Substitutions in a nanobody against MntR

Target, the transcriptional regulator MntR from Coprothermobacter: MVEDTAPTQREEDIIEAIYRNPHRDQGVTVSELCKALVLAKPTVSLMVKKLQEKGLVTREPYKKIFLTKQGTEKAKAILRRHEAIKEILIKSGTPEDIAELDACKMEHFLHTETLEALMNSLFDPKEKERHNKKQPI

Starting nanobody: EVQLVESGGGLVQPGGSLRLSCAASGGTLGSYDVGWFRQAPGKEREFVAAILTRFGYAAYADSVKGRFTISADNSKNTAYLQMNSLKPEDTAVYYCAKRDGRNPADWGQGTLVTVSS

Backbone model:
């Protein structure tokens, strides 16, 4: 049942892009998402429709796209996971730009147990707690 | 910082061909999704084509399918857009873009393509 509401990797890109948009409170257009994500309009439109069916976005007014409360919480969770992976890689000696790229690739594939084990191995409880609460941008 | 420089634009007659290049410096282009957008005067920048590295395929706007081909040469750190059977409505500034899967796309400064008799 969790899988019925979970966004795919491409759908996660959409809700992250909306969340990170500084004007998201005024709504985001399909055109803006296409430019931000380097994607064609039909692709973005299909993903937005699927996100809407999952209750993660709405389209009002004039086809502008807004995150729902549920969509916002999902976006925050995705970004926290990304930042946790990036911090692990940086702590292990990876240069920041490489850590960013690798975190983008890894964030969809690690089991939570693996991520937790790595965090516990590399960070004391205070560092781990701070990271879990860190807001993107 | 990865910078993108487009080249290869110019004036061409309808039915002609051009090949656009997008050279990257300061980083490796092959780790990114890479694409082309275009902007005609008074219009929004619109998607043309992309290599979607994370998904393993190339995508094209319907208006250019069968006429345009996107490719990349990682040894030259360069992406290309081969444009065949050009039409006046293809007239636009063409922009190269790259994306790492999280951050918004970065853009080059553009190259002008004019298709005119």
């Amino acid at each position: 049942m969790v899988e019925d509401t979970a966004p795919t990797q491409r759908e996660e890109d959409i809700i992250e892009a909306i969340y990170r948009n500084p004007h998201r409170d005024q709504g985001v257009t399909v055109s803006e998402l296409c430019k931000a994500l380097v994607l064609a309009k039909p692709t973005v439109s299909l993903m937005v429709k699927k996100l809407q069916e999952k209750g993660l976005v709405t389209r009002e007014p004039y086809k502008k796209i807004f995150l729902t409360k549920q969509g916002t919480e999902k976006a925050k969770a995705i970004l926290r996971r990304h930042e946790a992976i990036k911090e692990i890689l940086i702590k292990s000696g990876t240069p920041e730009d490489i850590a960013e790229l690798d975190a983008c690739k890894m964030e969809h594939f690690l089991h939570t147990e693996t991520l937790e084990a790595l965090m516990n191995s590399l960070f004391d409880p205070k560092e781990k707690e701070r990271h879990n609460k860190k807001q993107p941008i | 910082e990865v910078q993108l420089v487009e080249s290869g634009g110019g004036l061409v007659q309808p039915g002609g061909s051009l090949r656009l290049s997008c050279a990257a410096s300061g980083g490796t282009l092959g780790s990114y999704d890479v694409g082309w957008f275009r902007q005609a005067p008074g219009k929004e920048r619109e998607f043309v084509a992309a290599i979607l590295t994370r998904f393993g395929y190339a995508a094209y706007a319907d208006s250019v399918k069968g006429r345009f081909t996107i490719s990349a040469d990682n040894s030259k750190n360069t992406a290309y857009l081969q444009m065949n059977s050009l039409k006046p409505e293809d007239t636009a500034v063409y922009y190269c873009a790259k994306r790492d899967g999280r951050n918004p796309a970065d853009w080059g400064q553009g190259t002008l393509v004019t298709v005119s008799s």

The site is mostly helical, with a short loop at target Val38, Leu39 and Ala40. Both chains are numbered sequentially, without an antibody scheme. Every structure and outcome here is a computed prediction, not a measurement. Each mutant is built on and compared with the template, the best design so far.

Q: What does L52Y+F55Y+R102W do? In CDR2, Leu52 touches target Leu39, and Phe55 touches target Gln9 and Arg10. In CDR3, Arg102 forms salt bridges with target Glu83 and Glu100 but lies near target Arg20.

A: Computed binding goes up, and this mutant becomes the template. Tyr52 adds a hydrogen bond to the target's Val38 backbone, and Tyr55 one to target Asp13. Trp102 rests against target Leu79, His82, Glu100 and Cys104. Better packing and less charge repulsion may help, but the three substitutions share the credit.

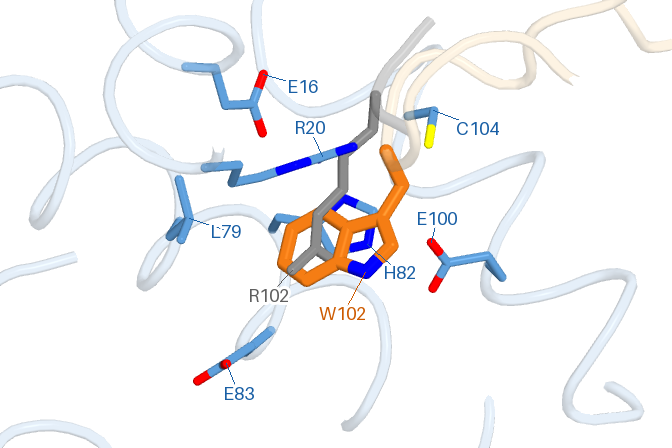
R102W, with the old side chain gray, the new one orange, and target residues including Arg20, His82, Glu100 and Cys104 blue. Only one of the repeated predictions is pictured each time, with dashes for its possible hydrogen bonds; the description keeps to bonds found in a majority of the models.

Q: What about A97V, where CDR3's Ala97 only grazes target Val38?

A: It brings a predicted gain and is kept. Val97 packs against target Val38, probably filling a small hydrophobic gap. Trp102 also gains contacts with target Asp13, Glu16 and Ala17.

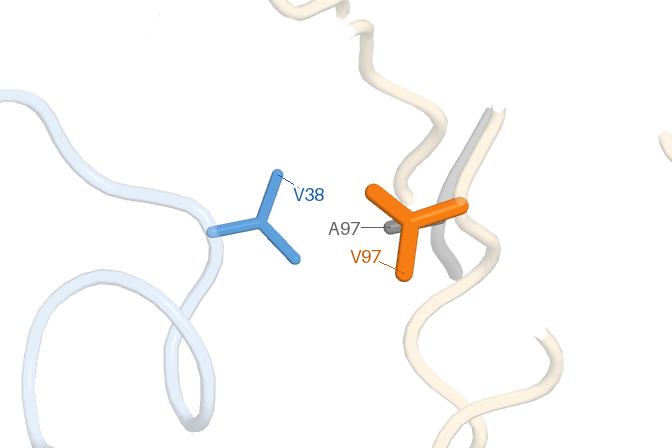
A97V beside target Val38.

Q: How does V97Y fare, replacing the valine that meets target Val38?

A: It scores far below the template, and no reliable binding pose emerges. The space probably accommodates valine but not an aromatic ring.

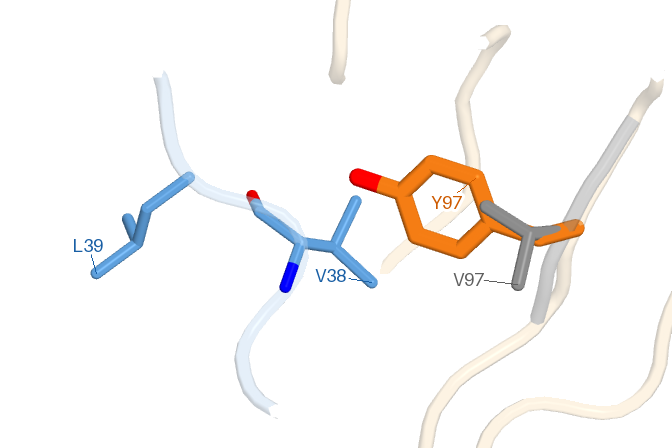
V97Y laid onto the template's pose, with target Val38 and Leu39.

Q: CDR3's Arg99 lies against target Leu37. What follows from R99F?

A: Computed binding falls sharply, and the nanobody cannot be placed with confidence. A rigid ring may be a poor replacement for arginine's flexible chain and polar tip.

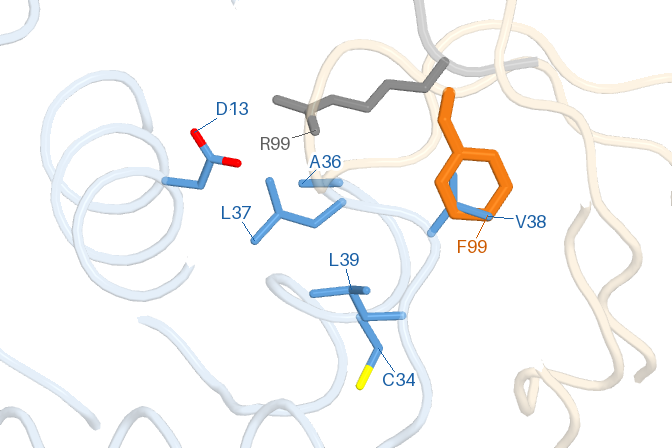
R99F laid onto the template's pose, near target Ala36, Leu37 and Val38.

Q: In CDR1, Ser31 just brushes target Leu101. What does S31K change?

A: The mutant scores above the template and replaces it. Lys31 reaches target Ile98 and Leu101, suggesting that its long hydrocarbon stem covers surface that serine cannot. Neighboring Tyr32 picks up target Cys104.

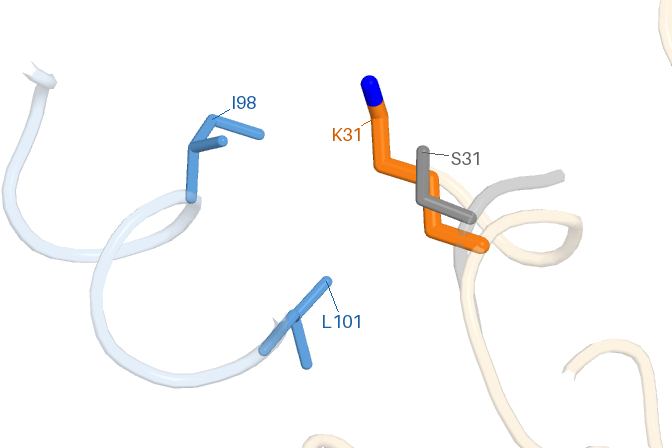
S31K with target Ile98 and Leu101.

Q: CDR2's Tyr57 hydrogen-bonds to target Arg10. What happens with Y57D?

A: It is a predicted loss. Asp57 forms a salt bridge with that arginine, but Tyr32 loses target Cys104, and Trp102 loses its hydrogen bond to target Glu16. The new charge pair apparently fails to offset the shifts elsewhere.

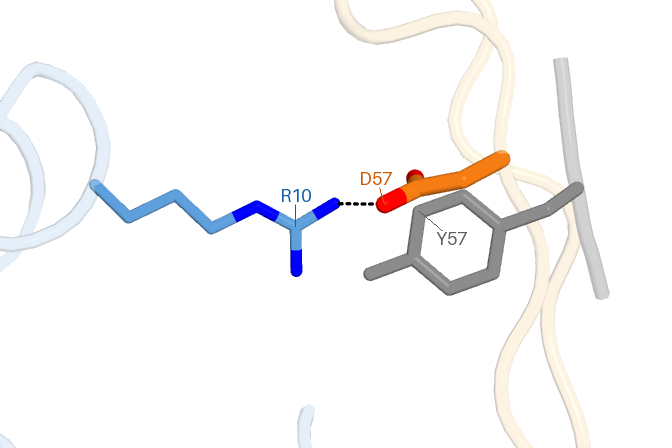
Y57D beside target Arg10.

Q: Arg99 now touches target Leu37 and Val38 and hydrogen-bonds to the target's Ala36 backbone. How does R99Y compare?

A: The predicted loss is large, with no dependable pose. Adding a hydroxyl to the ring does not help, perhaps because the ring itself fits poorly.

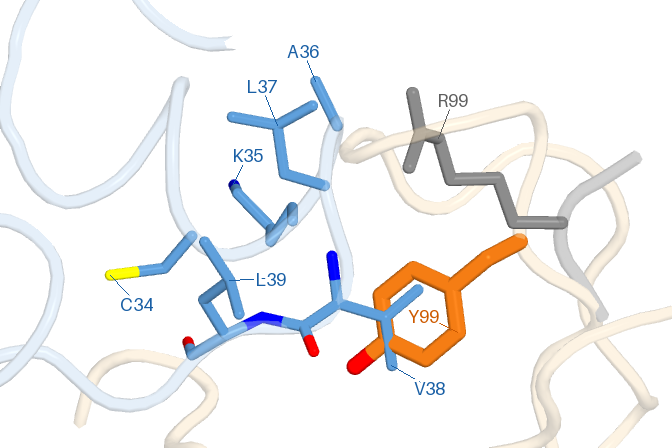
R99Y laid onto the template's pose, near target Ala36, Leu37 and Val38.

Q: What is the effect of Y52F? Tyr52 rests on target Leu39 and hydrogen-bonds to the target's Val38 backbone.

A: Computed binding drops steeply, leaving the pose uncertain. Only a hydroxyl is removed, and the contacts cannot establish why that costs so much.

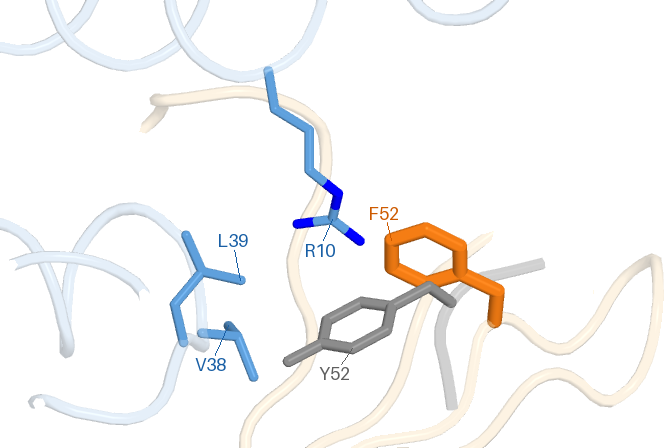
Y52F laid onto the template's pose, with target Arg10, Val38 and Leu39.

Q: CDR3's Gly101 sits at the edge of contact with target Glu100, Leu101 and Cys104. What does G101A do?

A: It scores below the template. Ala101 meets target Cys104, but Lys31 loses target Ile98 and Leu101, and CDR2's Arg54 loses target Lys105. Even a methyl group may nudge the neighboring loops away.

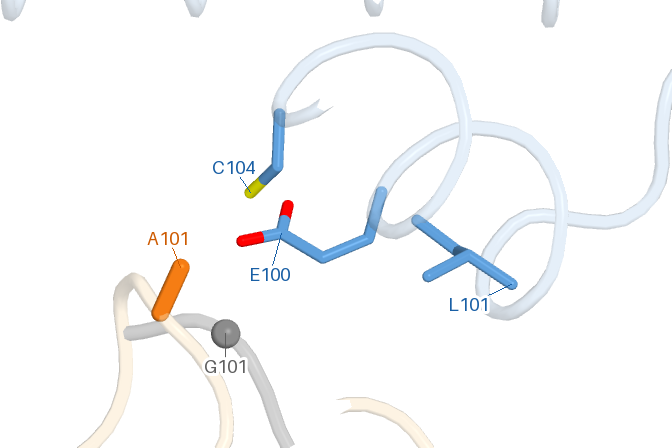
G101A with target Glu100, Leu101 and Cys104.

Q: What comes of Y57E+R99M+W102H? Tyr57 bonds to target Arg10, Arg99 bonds to the target's Ala36 backbone, and Trp102 spans a patch including target Glu16, Ala17, Leu37 and His82.

A: Computed binding goes far down. Glu57 finds no lasting partner, Met99 keeps the packing but loses the hydrogen bond, and the smaller His102 no longer reaches target Asp13, Ala17 or Leu37. Any of these could contribute.

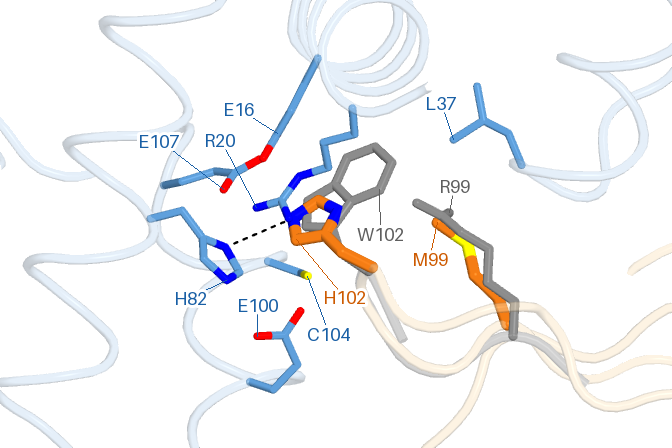
W102H and R99M, with target residues including Glu16, Arg20, Leu37 and His82.

Q: And R54Y+R99Q+D100Y? Arg54 pairs with target Asp13 and touches target Lys105, Arg99 lies along target Ala36 to Val38, and CDR3's Asp100 touches target Leu101.

A: The result is a predicted loss. Tyr54 gives up the salt bridge, Gln99 keeps the backbone hydrogen bond but loses target Val38, and Tyr100 bonds to the target's Asp97 backbone. The lost contacts may outweigh the new one, though no substitution can be singled out.

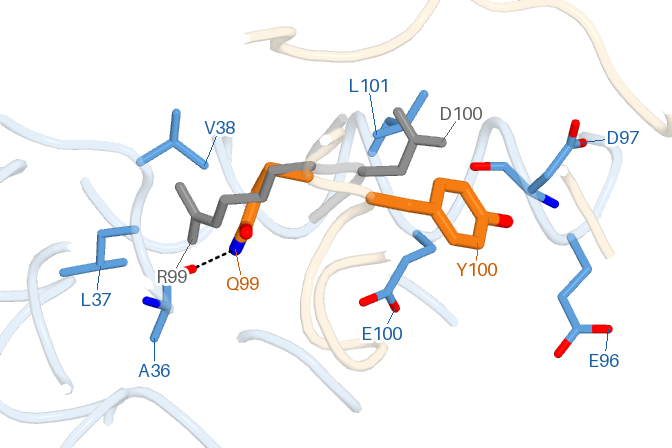
R99Q and D100Y, with target residues including Ala36, Leu37, Asp97 and Leu101.

Q: How does D100N fare, changing only the aspartate that touches target Leu101?

A: Computed binding rises, making this the new template. Asn100 itself makes little contact, but Tyr32 now hydrogen-bonds to target Asp97, and CDR3's Asn103 to target Glu96. Removing a negative charge plausibly lets the loops settle against this acidic stretch.

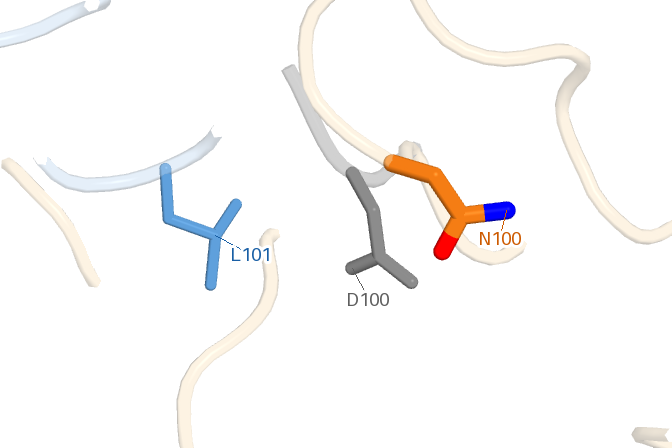
D100N beside target Leu101.

Q: CDR2's Ala58 has no persistent contact with the target. What does A58P do?

A: Computed binding is essentially unchanged, and the template stays. Pro58 is also out of contact, which probably explains the tolerance, although Arg54 loses target Lys105 and Tyr57 loses its bond to target Arg10.

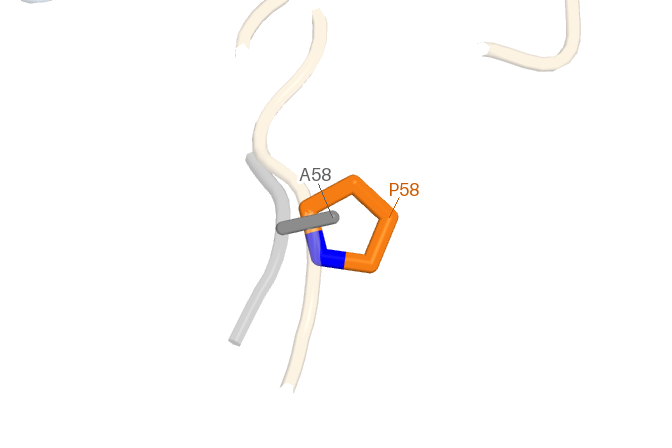
A58P, with no target residue close enough to be drawn.

Q: What about Y32K+Y55F+N100Q? Tyr32 bonds to target Asp97 and packs against target Leu101, Tyr55 now has no regular partner, and Asn100 skims target Glu100 and Leu101.

A: This mutant scores far below the template. Gln100 bonds to the target's Asp97 backbone, but neither Lys32 nor Phe55 holds a contact, and Lys31 and Asn103 lose target Ile98 and Glu96, respectively. Losing Tyr32 is a plausible cause, though it is not tested alone.

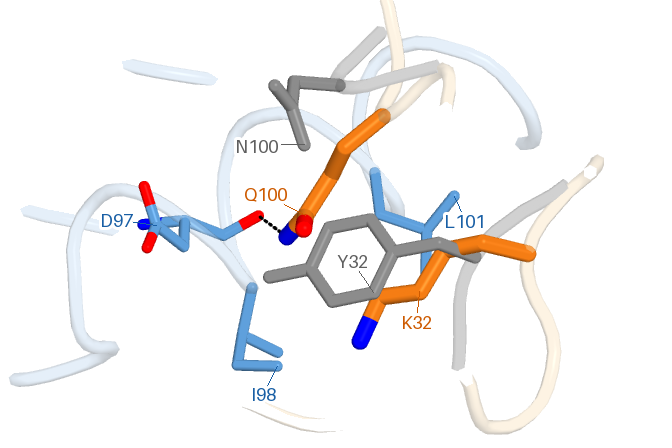
N100Q and Y32K, with target Asp97, Ile98 and Leu101.

Q: Tyr52 still touches target Leu39 and bonds to the target's Val38 backbone. How does Y52N compare?

A: It scores about level with the template and is not adopted. Asn52 keeps neither contact, so the tyrosine's hydrogen bond appears dispensable. The contacts do not explain why asparagine is tolerated when phenylalanine is not.

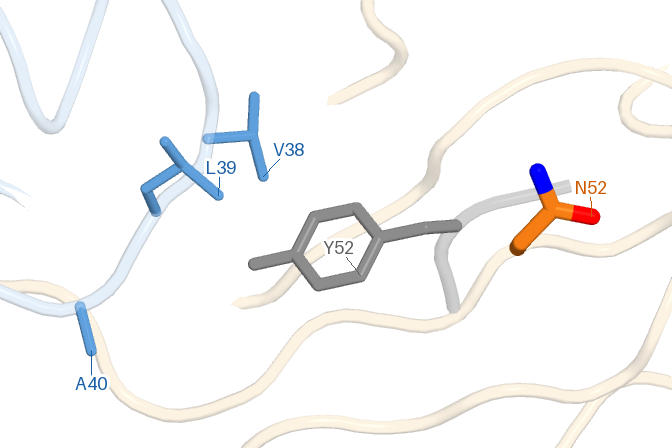
Y52N with target Val38, Leu39 and Ala40.

Q: What happens with W102R, which restores the starting residue? Trp102 hydrogen-bonds to target Glu16 and covers target Ala17, Arg20, Leu37, His82 and Cys104.

A: Computed binding goes down. Arg102 forms salt bridges with target Asp13, Glu16 and Glu107 but loses target Ala17 and Leu37, and the hydrogen bonds from Tyr32 and Asn103 to the acidic stretch disappear. This patch seems to prefer a broad ring to charge pairing.

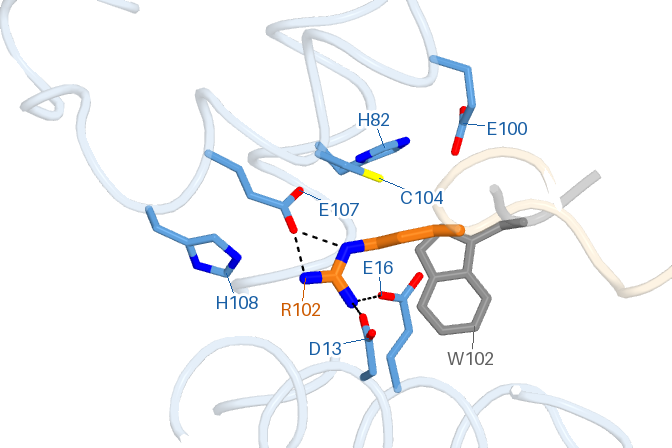
W102R, with target residues including Asp13, Glu16, His82 and Glu107.

Q: Arg99 still bonds to the target's Ala36 backbone and lies against target Leu37 and Val38. What does R99T do?

A: It brings a large predicted loss. Thr99 keeps only target Val38 and is probably too short to reach the others. Tyr32 and Trp102 also lose their hydrogen bonds to target Asp97 and Glu16.

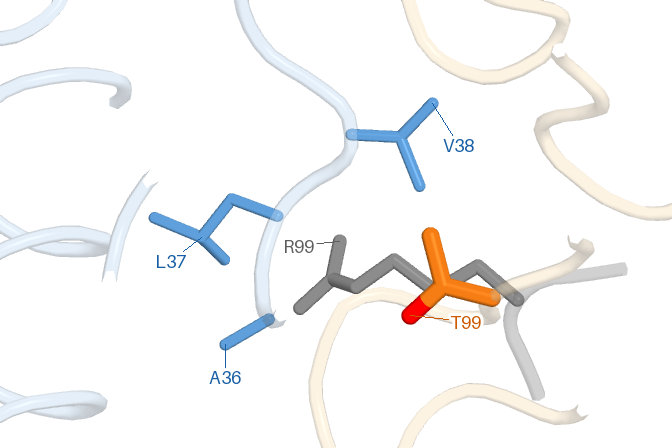
R99T with target Ala36, Leu37 and Val38.

The best design overall is S31K+L52Y+F55Y+A97V+D100N+R102W, which scores far above the starting nanobody and has a confidently predicted interface.

Final nanobody: EVQLVESGGGLVQPGGSLRLSCAASGGTLGKYDVGWFRQAPGKEREFVAAIYTRYGYAAYADSVKGRFTISADNSKNTAYLQMNSLKPEDTAVYYCVKRNGWNPADWGQGTLVTVSS

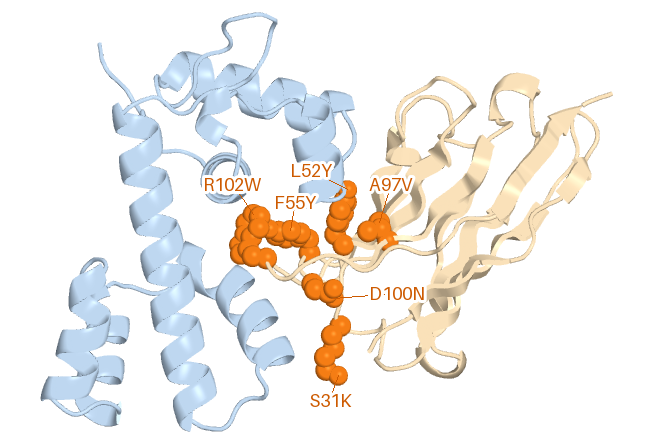
The final complex, with the target pale blue, the nanobody pale orange, and side chains that differ from the start as orange spheres.

Against this target, the predictions favor a CDR3 with a modest hydrophobic valine at 97 against target Val38, a long, polar-tipped arginine at 99 along target Ala36 to Val38, and a broad tryptophan at 102 between target Glu16 and His82. They prefer neutral asparagine to aspartate at 100, and glycine to alanine at 101. In CDR1, they favor a long lysine at 31 to reach target Ile98.

Supporting contacts come from Tyr32 and Asn103 on the target's acidic stretch, Arg54 on target Asp13, and Tyr57 on target Arg10. Framework Phe37, Phe47 and Trp107, never varied, cover parts of target Cys34 to Ala40. Position 52 accepts tyrosine or asparagine, and 58 tolerates proline.

The predictions disfavor tyrosine at 97, aromatic rings or threonine at 99, and phenylalanine at 52. They also warn against trading an aromatic residue at 57 or 102 for salt bridges, since both swaps lower computed binding.